The target is the HicB family antitoxin of a *Chromatium okenii* toxin-antitoxin system.

Target sequence: MNTMIYRGYTAHVEYDERDQILFGRVLGIKAIIGFHGETVAELRQDFENAIDFMIEDCHKNGKNPEQPVDGKIMLDVPPEVHGAVLVAVQTAGTSLNQWAAKEPLIYLMFSTLPF

Starting nanobody, numbered sequentially along the chain: DVQLVESGGGLVQAGGSLRVSCAASGRISRAYIMGWFRQAPGKEREFVAAIIWGDGSTYYADSVKGRFTISRDSAKNTVYLQMNSLKPEDTAVYYCAAGGYFDPDTGTLSDRNAYWGQGTQVTVSS

Folding the sequences together gives this model.
């Protein structure tokens, strides 16, 4: 996985062949935070600057920065989906957490429901 | 460094349509967000619409949803705002902006390297 971590925030990083530059975007928060650099060192510096800026900007405006992901999810699902999940967990002989953590069960469940 | 130049503003009747453009002087990073903001006399600048340069995802202020459409032409380094069903309250100076940080909940674009255009006037008569 091509990721960077700073102050608990995770970002995905890529190489852009068109512009021959590295770039990244922070994951797991609603705010859109992008950064880039011509070297790994420059990319990391810009990432760290972007996170520090977001935190400082939030504090200046009396706003709490969005928290990094902690591996906990709260879902509101249709009752028929809820029932199907409970049956699947029981049939597999596992826990809901273990069942849901299998890639990509939440995505597949939502993408295959009729509506 | 990127310079942003808006064009296409003007006078239009209520219910009419207008398209404004924002041309960037250089390449826009795929990590950047471009957007439109507006400022009416005596009011603070407010968010209108934004587009993520790299993937084309769009965001709109509630006051313009369904009426305004933001789009981009990557080859021309240009962002467009198509404004339909215009109302007198849409009257404002419209600013193009680009930056690396966007909060979709508040419509805030903020970055150490944020770039702003000089603005184009849009006037909607009743």
């Amino acid at each position: 996985m091509n990721t960077m971590i700073y102050r608990g925030y995770t970002a995905h990083v890529e190489y852009d062949e068109r512009d021959q530059i590295l770039f990244g975007r922070v994951l797991g928060i609603k705010a859109i935070i992008g950064f880039h650099g011509e070297t790994v060192a420059e990319l990391r510096q810009d990432f760290e600057n972007a996170i520090d800026f977001m935190i400082e900007d939030c504090h200046k405006n009396g706003k709490n920065p969005e928290q990094p992901v902690d591996g906990k999810i709260m879902l509101d699902v249709p009752p028929e989906v809820h029932g199907a999940v409970l049956v699947a967990v029981q049939t597999a002989g596992t826990s809901l957490n273990q069942w849901a953590a299998k890639e990509p069960l939440i995505y597949l469940m939502f993408s295959t429901l009729p509506f | 460094d990127v310079q942003l130049v808006e064009s296409g503003g003007g006078l239009v009747q209520a219910g009419g349509s207008l398209r404004v453009s924002c041309a960037a002087s250089g390449r826009i990073s795929r990590a950047y967000i471009m957007g439109w903001f507006r400022q009416a006399p005596g009011k603070e600048r407010e968010f209108v619409a934004a587009i993520i340069w790299g993937d084309g995802s769009t965001y709109y202020a509630d006051s313009v949803k369904g009426r305004f459409t933001i789009s981009r032409d990557s080859a021309k380094n240009t962002v467009y705002l198509q404004m339909n069903s215009l109302k007198p309250e849409d009257t404002a100076v419209y600013y193009c902006a680009a930056g690396g940080y966007f909060d979709p909940d508040t419509g805030t674009l903020s970055d150490r390297n944020a770039y702003w255009g000089q603005g184009t006037q849009v006037t909607v008569s009743s």

All structures and binding effects described here are computed, and none is measured.

## Trial 1: R30E

The first trial tests R30E in CDR1, and the prediction is unchanged binding. Glutamate lies against target F23 as arginine does, and adds a backbone hydrogen bond to target R25. The position appears to tolerate charge reversal, but the starting design remains the incumbent.

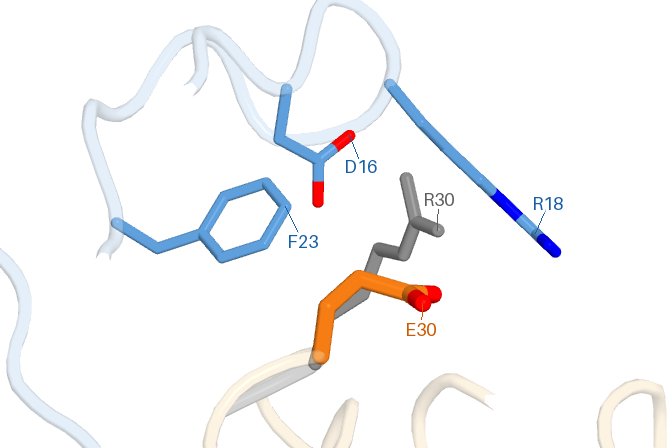
R30E near target D16, R18 and F23, with the old side chain gray, the new one orange and target residues blue. These views use one predicted model apiece and draw its polar contacts as dashes; a bond that most other predictions lack is treated as absent in the text.

## Trial 2: F102M

For F102M in CDR3, predicted binding is lower. Methionine preserves both the backbone hydrogen bond and the packing with target I32, while the salt bridge from binder R27 to target D19 disappears. A flexible chain may support the loop less well than a ring. The substitution is dropped.

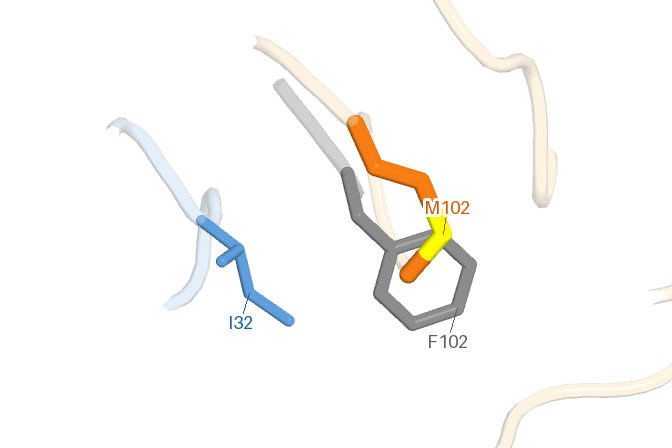
F102M beside target I32.

## Trial 3: P104S

P104S in CDR3 amounts to a predicted downgrade and is set aside. Proline rests against target K30, whereas the serine variant cannot be placed reliably. Proline's rigidity may help shape the loop, although no new contacts are available to confirm this.

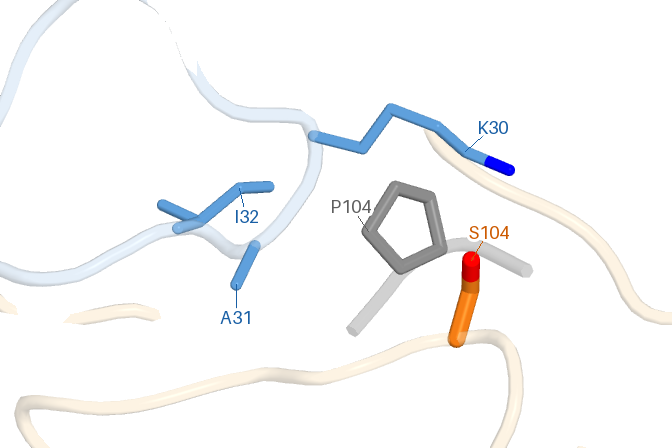
P104S near target K30, A31 and I32.

## Trial 4: R30Y

R30Y in CDR1 is probably a neutral change, by prediction, and is not retained. The side chain leaves target F23 for I21 and H36, and binder Y32 takes over at F23. Binder R27 also switches its salt bridge from target D19 to E38, so the loop seems to trade comparable contacts.

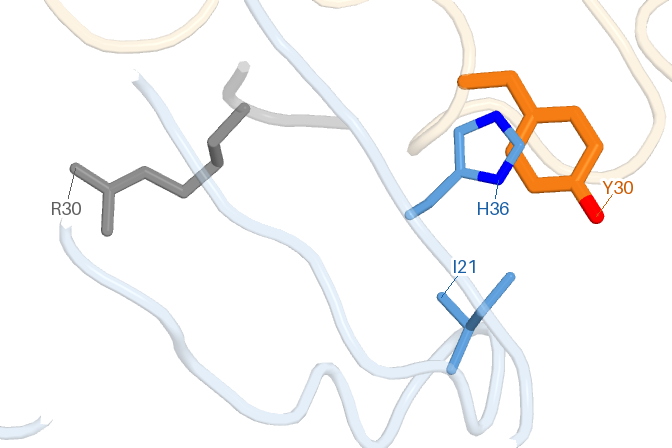
R30Y with target I21 and H36, the old binder superimposed on the new pose.

## Trial 5: A31S

With A31S in the binder's CDR1, the computed verdict is no change in binding. Serine keeps alanine's contact with target G34, reaches F23 and hydrogen-bonds to the F35 backbone. The cost of removing water from the hydroxyl may offset that bond. The incumbent stands.

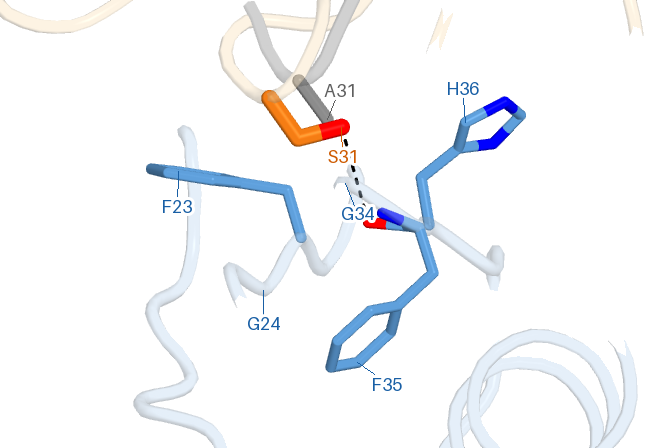
A31S among target F23, G24, G34, F35 and H36.

## Trial 6: F102V

For F102V in CDR3, modelled binding falls. Valine maintains the backbone bond and packing with target I32, but CDR1 loses contacts with target D19, F23 and G34. Since methionine also fares worse, hydrophobicity alone seems insufficient here, and phenylalanine stays.

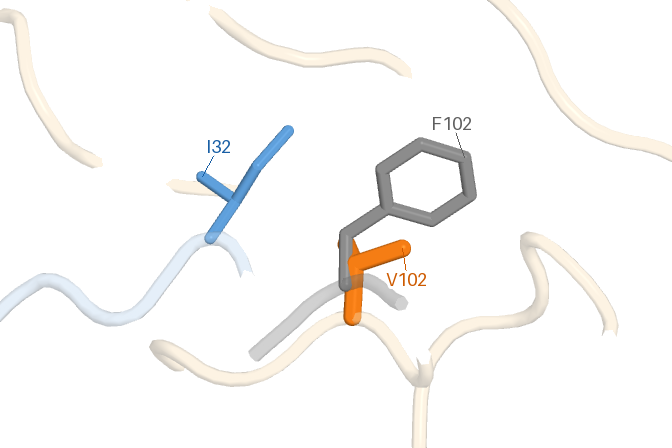
F102V beside target I32.

## Trial 7: D105W

D105W in CDR3 represents a large predicted downgrade and is discarded. Aspartate only grazes target K30, yet with tryptophan no dependable pose emerges. A small acidic residue may suit the neighboring lysine, or the loop's shape, better than a bulky ring.

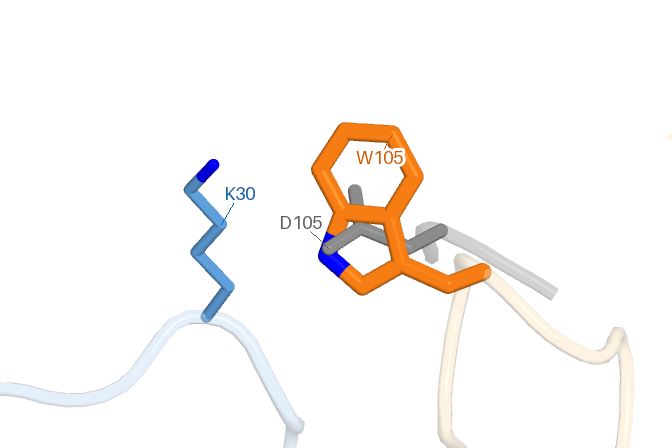
D105W near target K30.

## Trial 8: R112Y

R112Y in CDR3 probably gives a better binder, according to the prediction. Arginine merely brushes target N49 and F53. Tyrosine packs against N49, A50 and F53, and hydrogen-bonds to D46 and the backbone of D46 and A50. A ring with a polar tip plausibly suits this partly hydrophobic helix face. Although binder S110 loses its packing with F53, the variant becomes the incumbent.

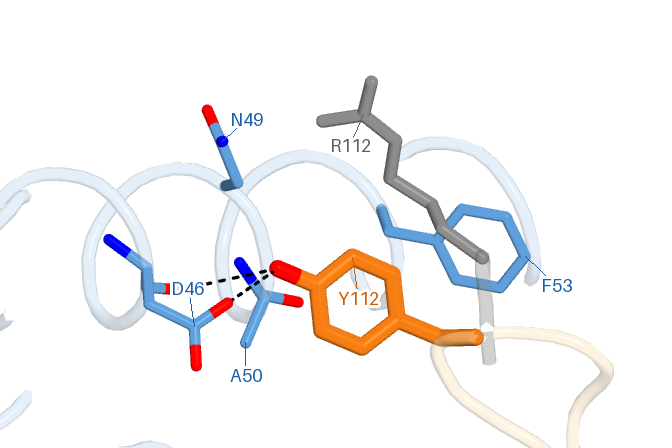
R112Y with target D46, N49, A50 and F53.

## Trial 9: Y32Q and Y101F

Y32Q in CDR1 and Y101F in CDR3 are tested together, and the prediction is similar binding. Glutamine retains tyrosine's contact with target H36. Phenylalanine keeps target I33 and M54 but loses F53, and other CDR3 contacts with target K30 and I32 lapse. Neither hydroxyl seems essential, although opposing effects could cancel. The pair is not adopted.

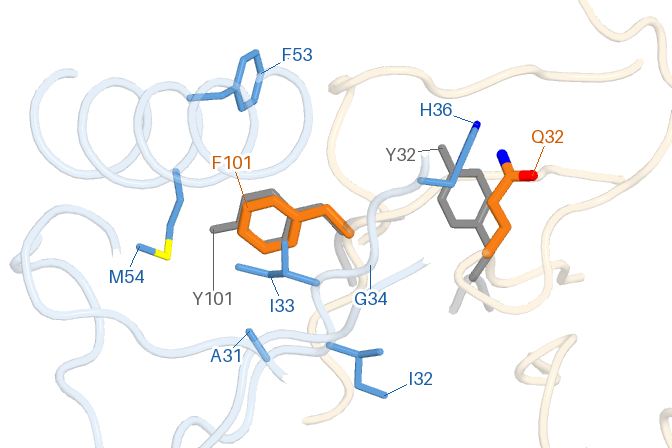
Y101F and Y32Q with target residues including I33, H36, F53 and M54.

## Trial 10: R27L

For R27L in CDR1, predicted binding holds steady. Arginine forms a salt bridge with target D19 and a hydrogen bond to the R18 backbone. Leucine gives up both but packs against D19 and I21, which may compensate. The incumbent keeps arginine.

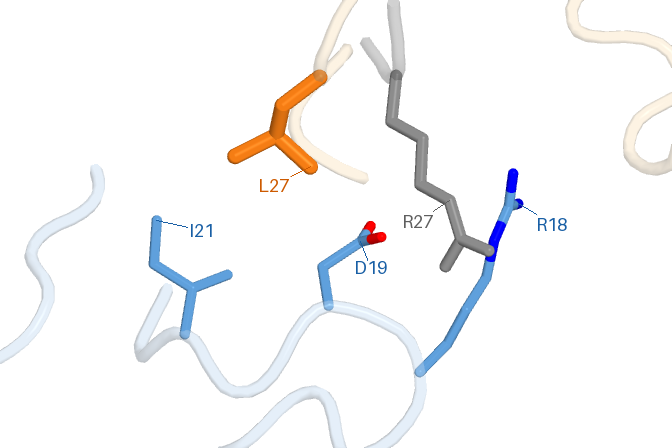
R27L near target R18, D19 and I21.

## Trial 11: S29L and D55Y

S29L in CDR1 with D55Y in CDR2 amounts to a large predicted downgrade. Leucine contacts target H36 as serine does. Tyrosine replaces the salt bridge to target R25 with packing on F23 and R25 and a hydrogen bond to E14. Losing the charge pair may be costly, but the substitutions are not tested separately. Both are dropped.

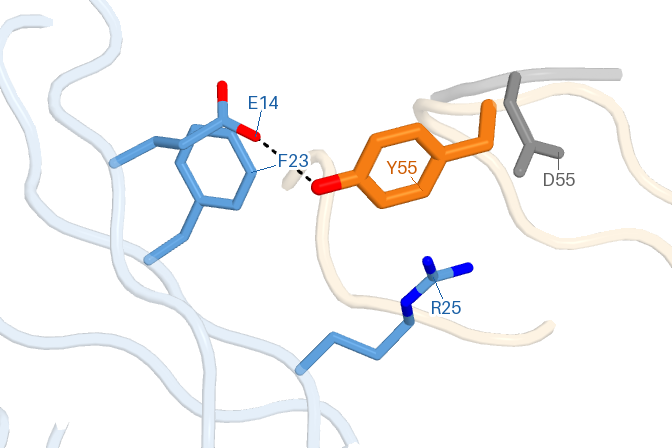
D55Y with target E14, F23 and R25.

## Trial 12: I52V and G100R

I52V in CDR2 with G100R in CDR3 is predicted to yield a better binder. Valine touches target I32 as isoleucine does. Arginine keeps glycine's backbone bond with target G34, adding a hydrogen bond to H36 and a salt bridge to D46. CDR1 also gains polar contacts with target H36 and E14. Arginine's reach and charge offer a plausible explanation, though its effect is not isolated. Both substitutions enter the incumbent.

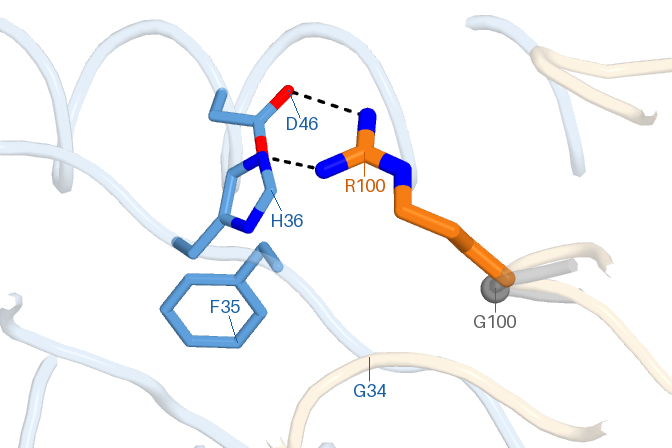
G100R with target G34, F35, H36 and D46.

## Trial 13: R27S and Y112R

R27S in CDR1 is paired with the reversion Y112R in CDR3, and the computed verdict is reduced binding. Serine loses arginine's hold on target D19. The restored arginine touches target F53 but lacks tyrosine's contacts with N49 and A50. This agrees with trial 8, although R27S may also contribute. The incumbent is unchanged.

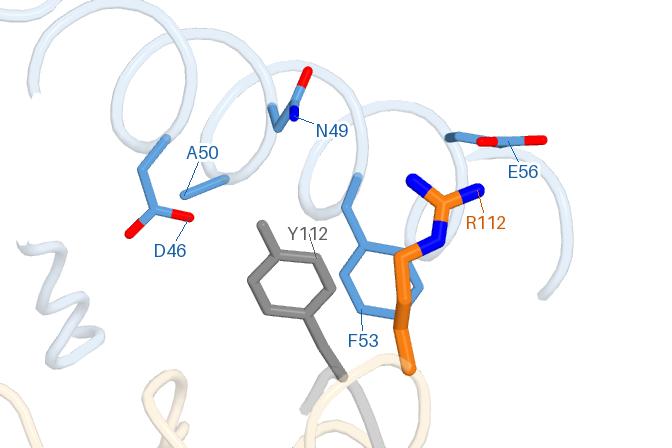
Y112R near target D46, N49, A50, F53 and E56.

## Trial 14: L109V and S110N

For L109V and S110N in CDR3, predicted binding is higher. Neither leucine nor valine makes lasting contact with the target. Asparagine packs against target F53, which serine only skims, and binder D111 joins it as binder Y101 withdraws. The pair may reshape the loop around F53, but credit cannot be assigned to either alone. Both are carried forward.

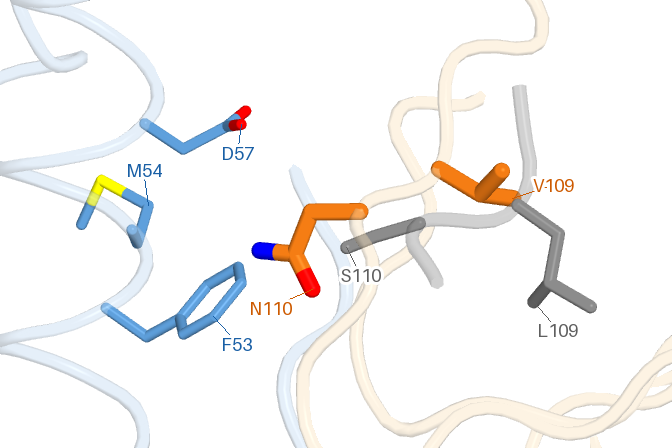
S110N and L109V near target F53, M54 and D57.

## Trial 15: D103Y and Y112D

D103Y with Y112D, both in CDR3, represents a large predicted downgrade and is rejected. Y103 packs against target A31, which aspartate hardly reaches. D112 loses tyrosine's contacts with target D46, N49, A50 and F53, and only grazes K60. The pose shifts, breaking binder bonds to target H36 and E14. Loss of the ring and repulsion from D46 are plausible causes, though D103Y may share responsibility.

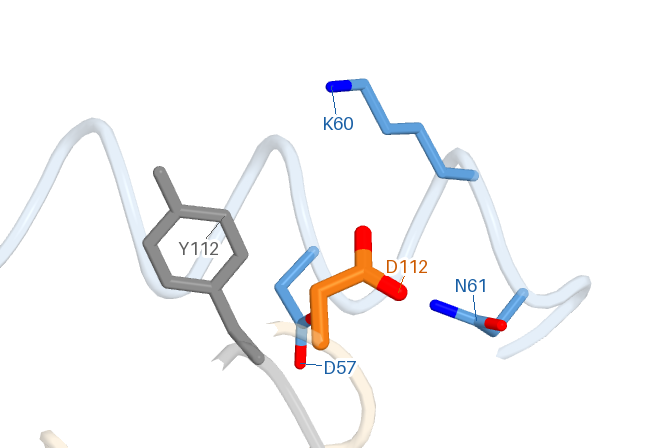
Y112D near target D57, K60 and N61, the old binder superimposed on the new pose.

## Trial 16: N110T

N110T in CDR3 is expected to give a far worse binder and is not kept. Threonine still contacts target F53, but packing is lost between binder D111 and F53, binder Y112 and target A50, and binder R100 and target H36. Branching close to the backbone may disturb a loop conformation that asparagine permits.

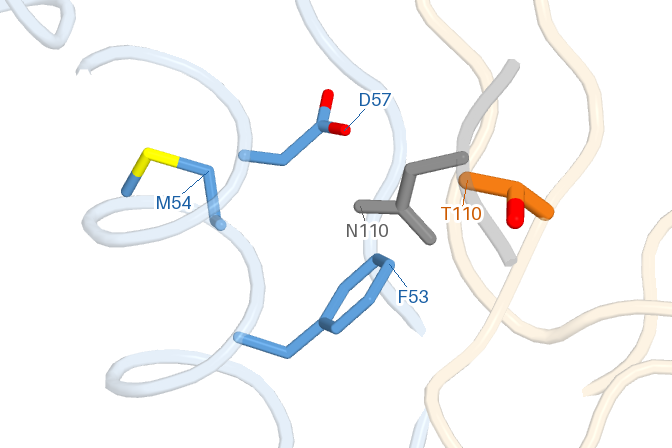
N110T near target F53, M54 and D57.

## Trial 17: V52W

With V52W in CDR2, the prediction is essentially unchanged binding. Valine now makes only marginal contact with target R25 and I32, while tryptophan packs against both. The site apparently accommodates bulk without rewarding it, and valine stays.

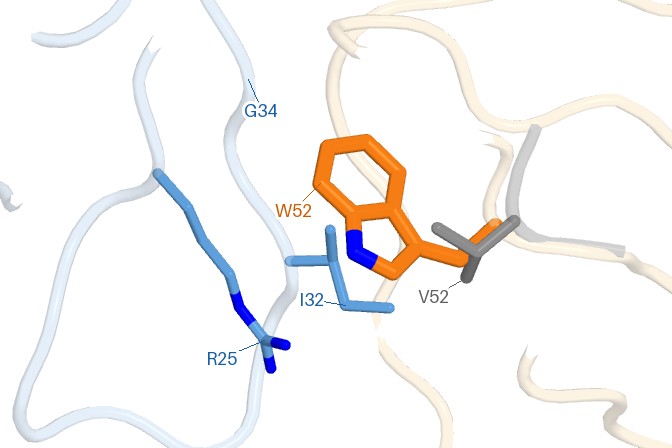
V52W near target R25, I32 and G34.

## Final design

The best design is the incumbent from trial 14, carrying I52V, G100R, L109V, S110N and R112Y. Its predicted binding is far better than that of the starting design, and its interface is modelled with confidence.

Final sequence: DVQLVESGGGLVQAGGSLRVSCAASGRISRAYIMGWFRQAPGKEREFVAAIVWGDGSTYYADSVKGRFTISRDSAKNTVYLQMNSLKPEDTAVYYCAAGRYFDPDTGTVNDYNAYWGQGTQVTVSS

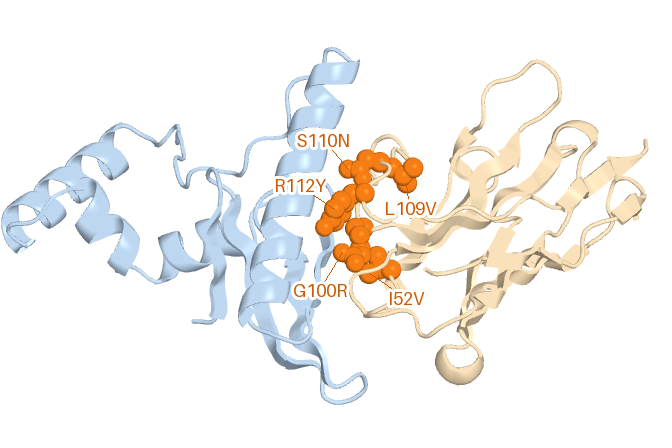
The final complex, with the target pale blue, the binder pale orange and side chains that differ from the start as orange spheres.

## What the target favors

The predictions favor a CDR3 that pairs its backbone with target I32 and G34, through binder positions 102 and 100, while covering the helix from D46 to M54. The clearest isolated gain is binder Y112, whose ring and hydroxyl engage that helix. Binder R100, introduced alongside V52, supplies a long positive side chain for target H36 and D46. Binder 101 appears to accept either tyrosine or phenylalanine against target I33 and M54.

The preferred binder loop also keeps phenylalanine at 102, asparagine at 110 against target F53, and P104 and D105 beside target K30, where the aspartate forms a salt bridge in the final model. Binder positions 27, 30, 31 and 52 tolerate some variation, and extra contacts there bring no clear predicted benefit alone.

The predictions disfavor methionine or valine at binder 102, serine at 104, tryptophan at 105 and threonine at 110. On evidence from paired substitutions, they also caution against aspartate at 112 and against adding bulk at 29 while removing the acid at 55.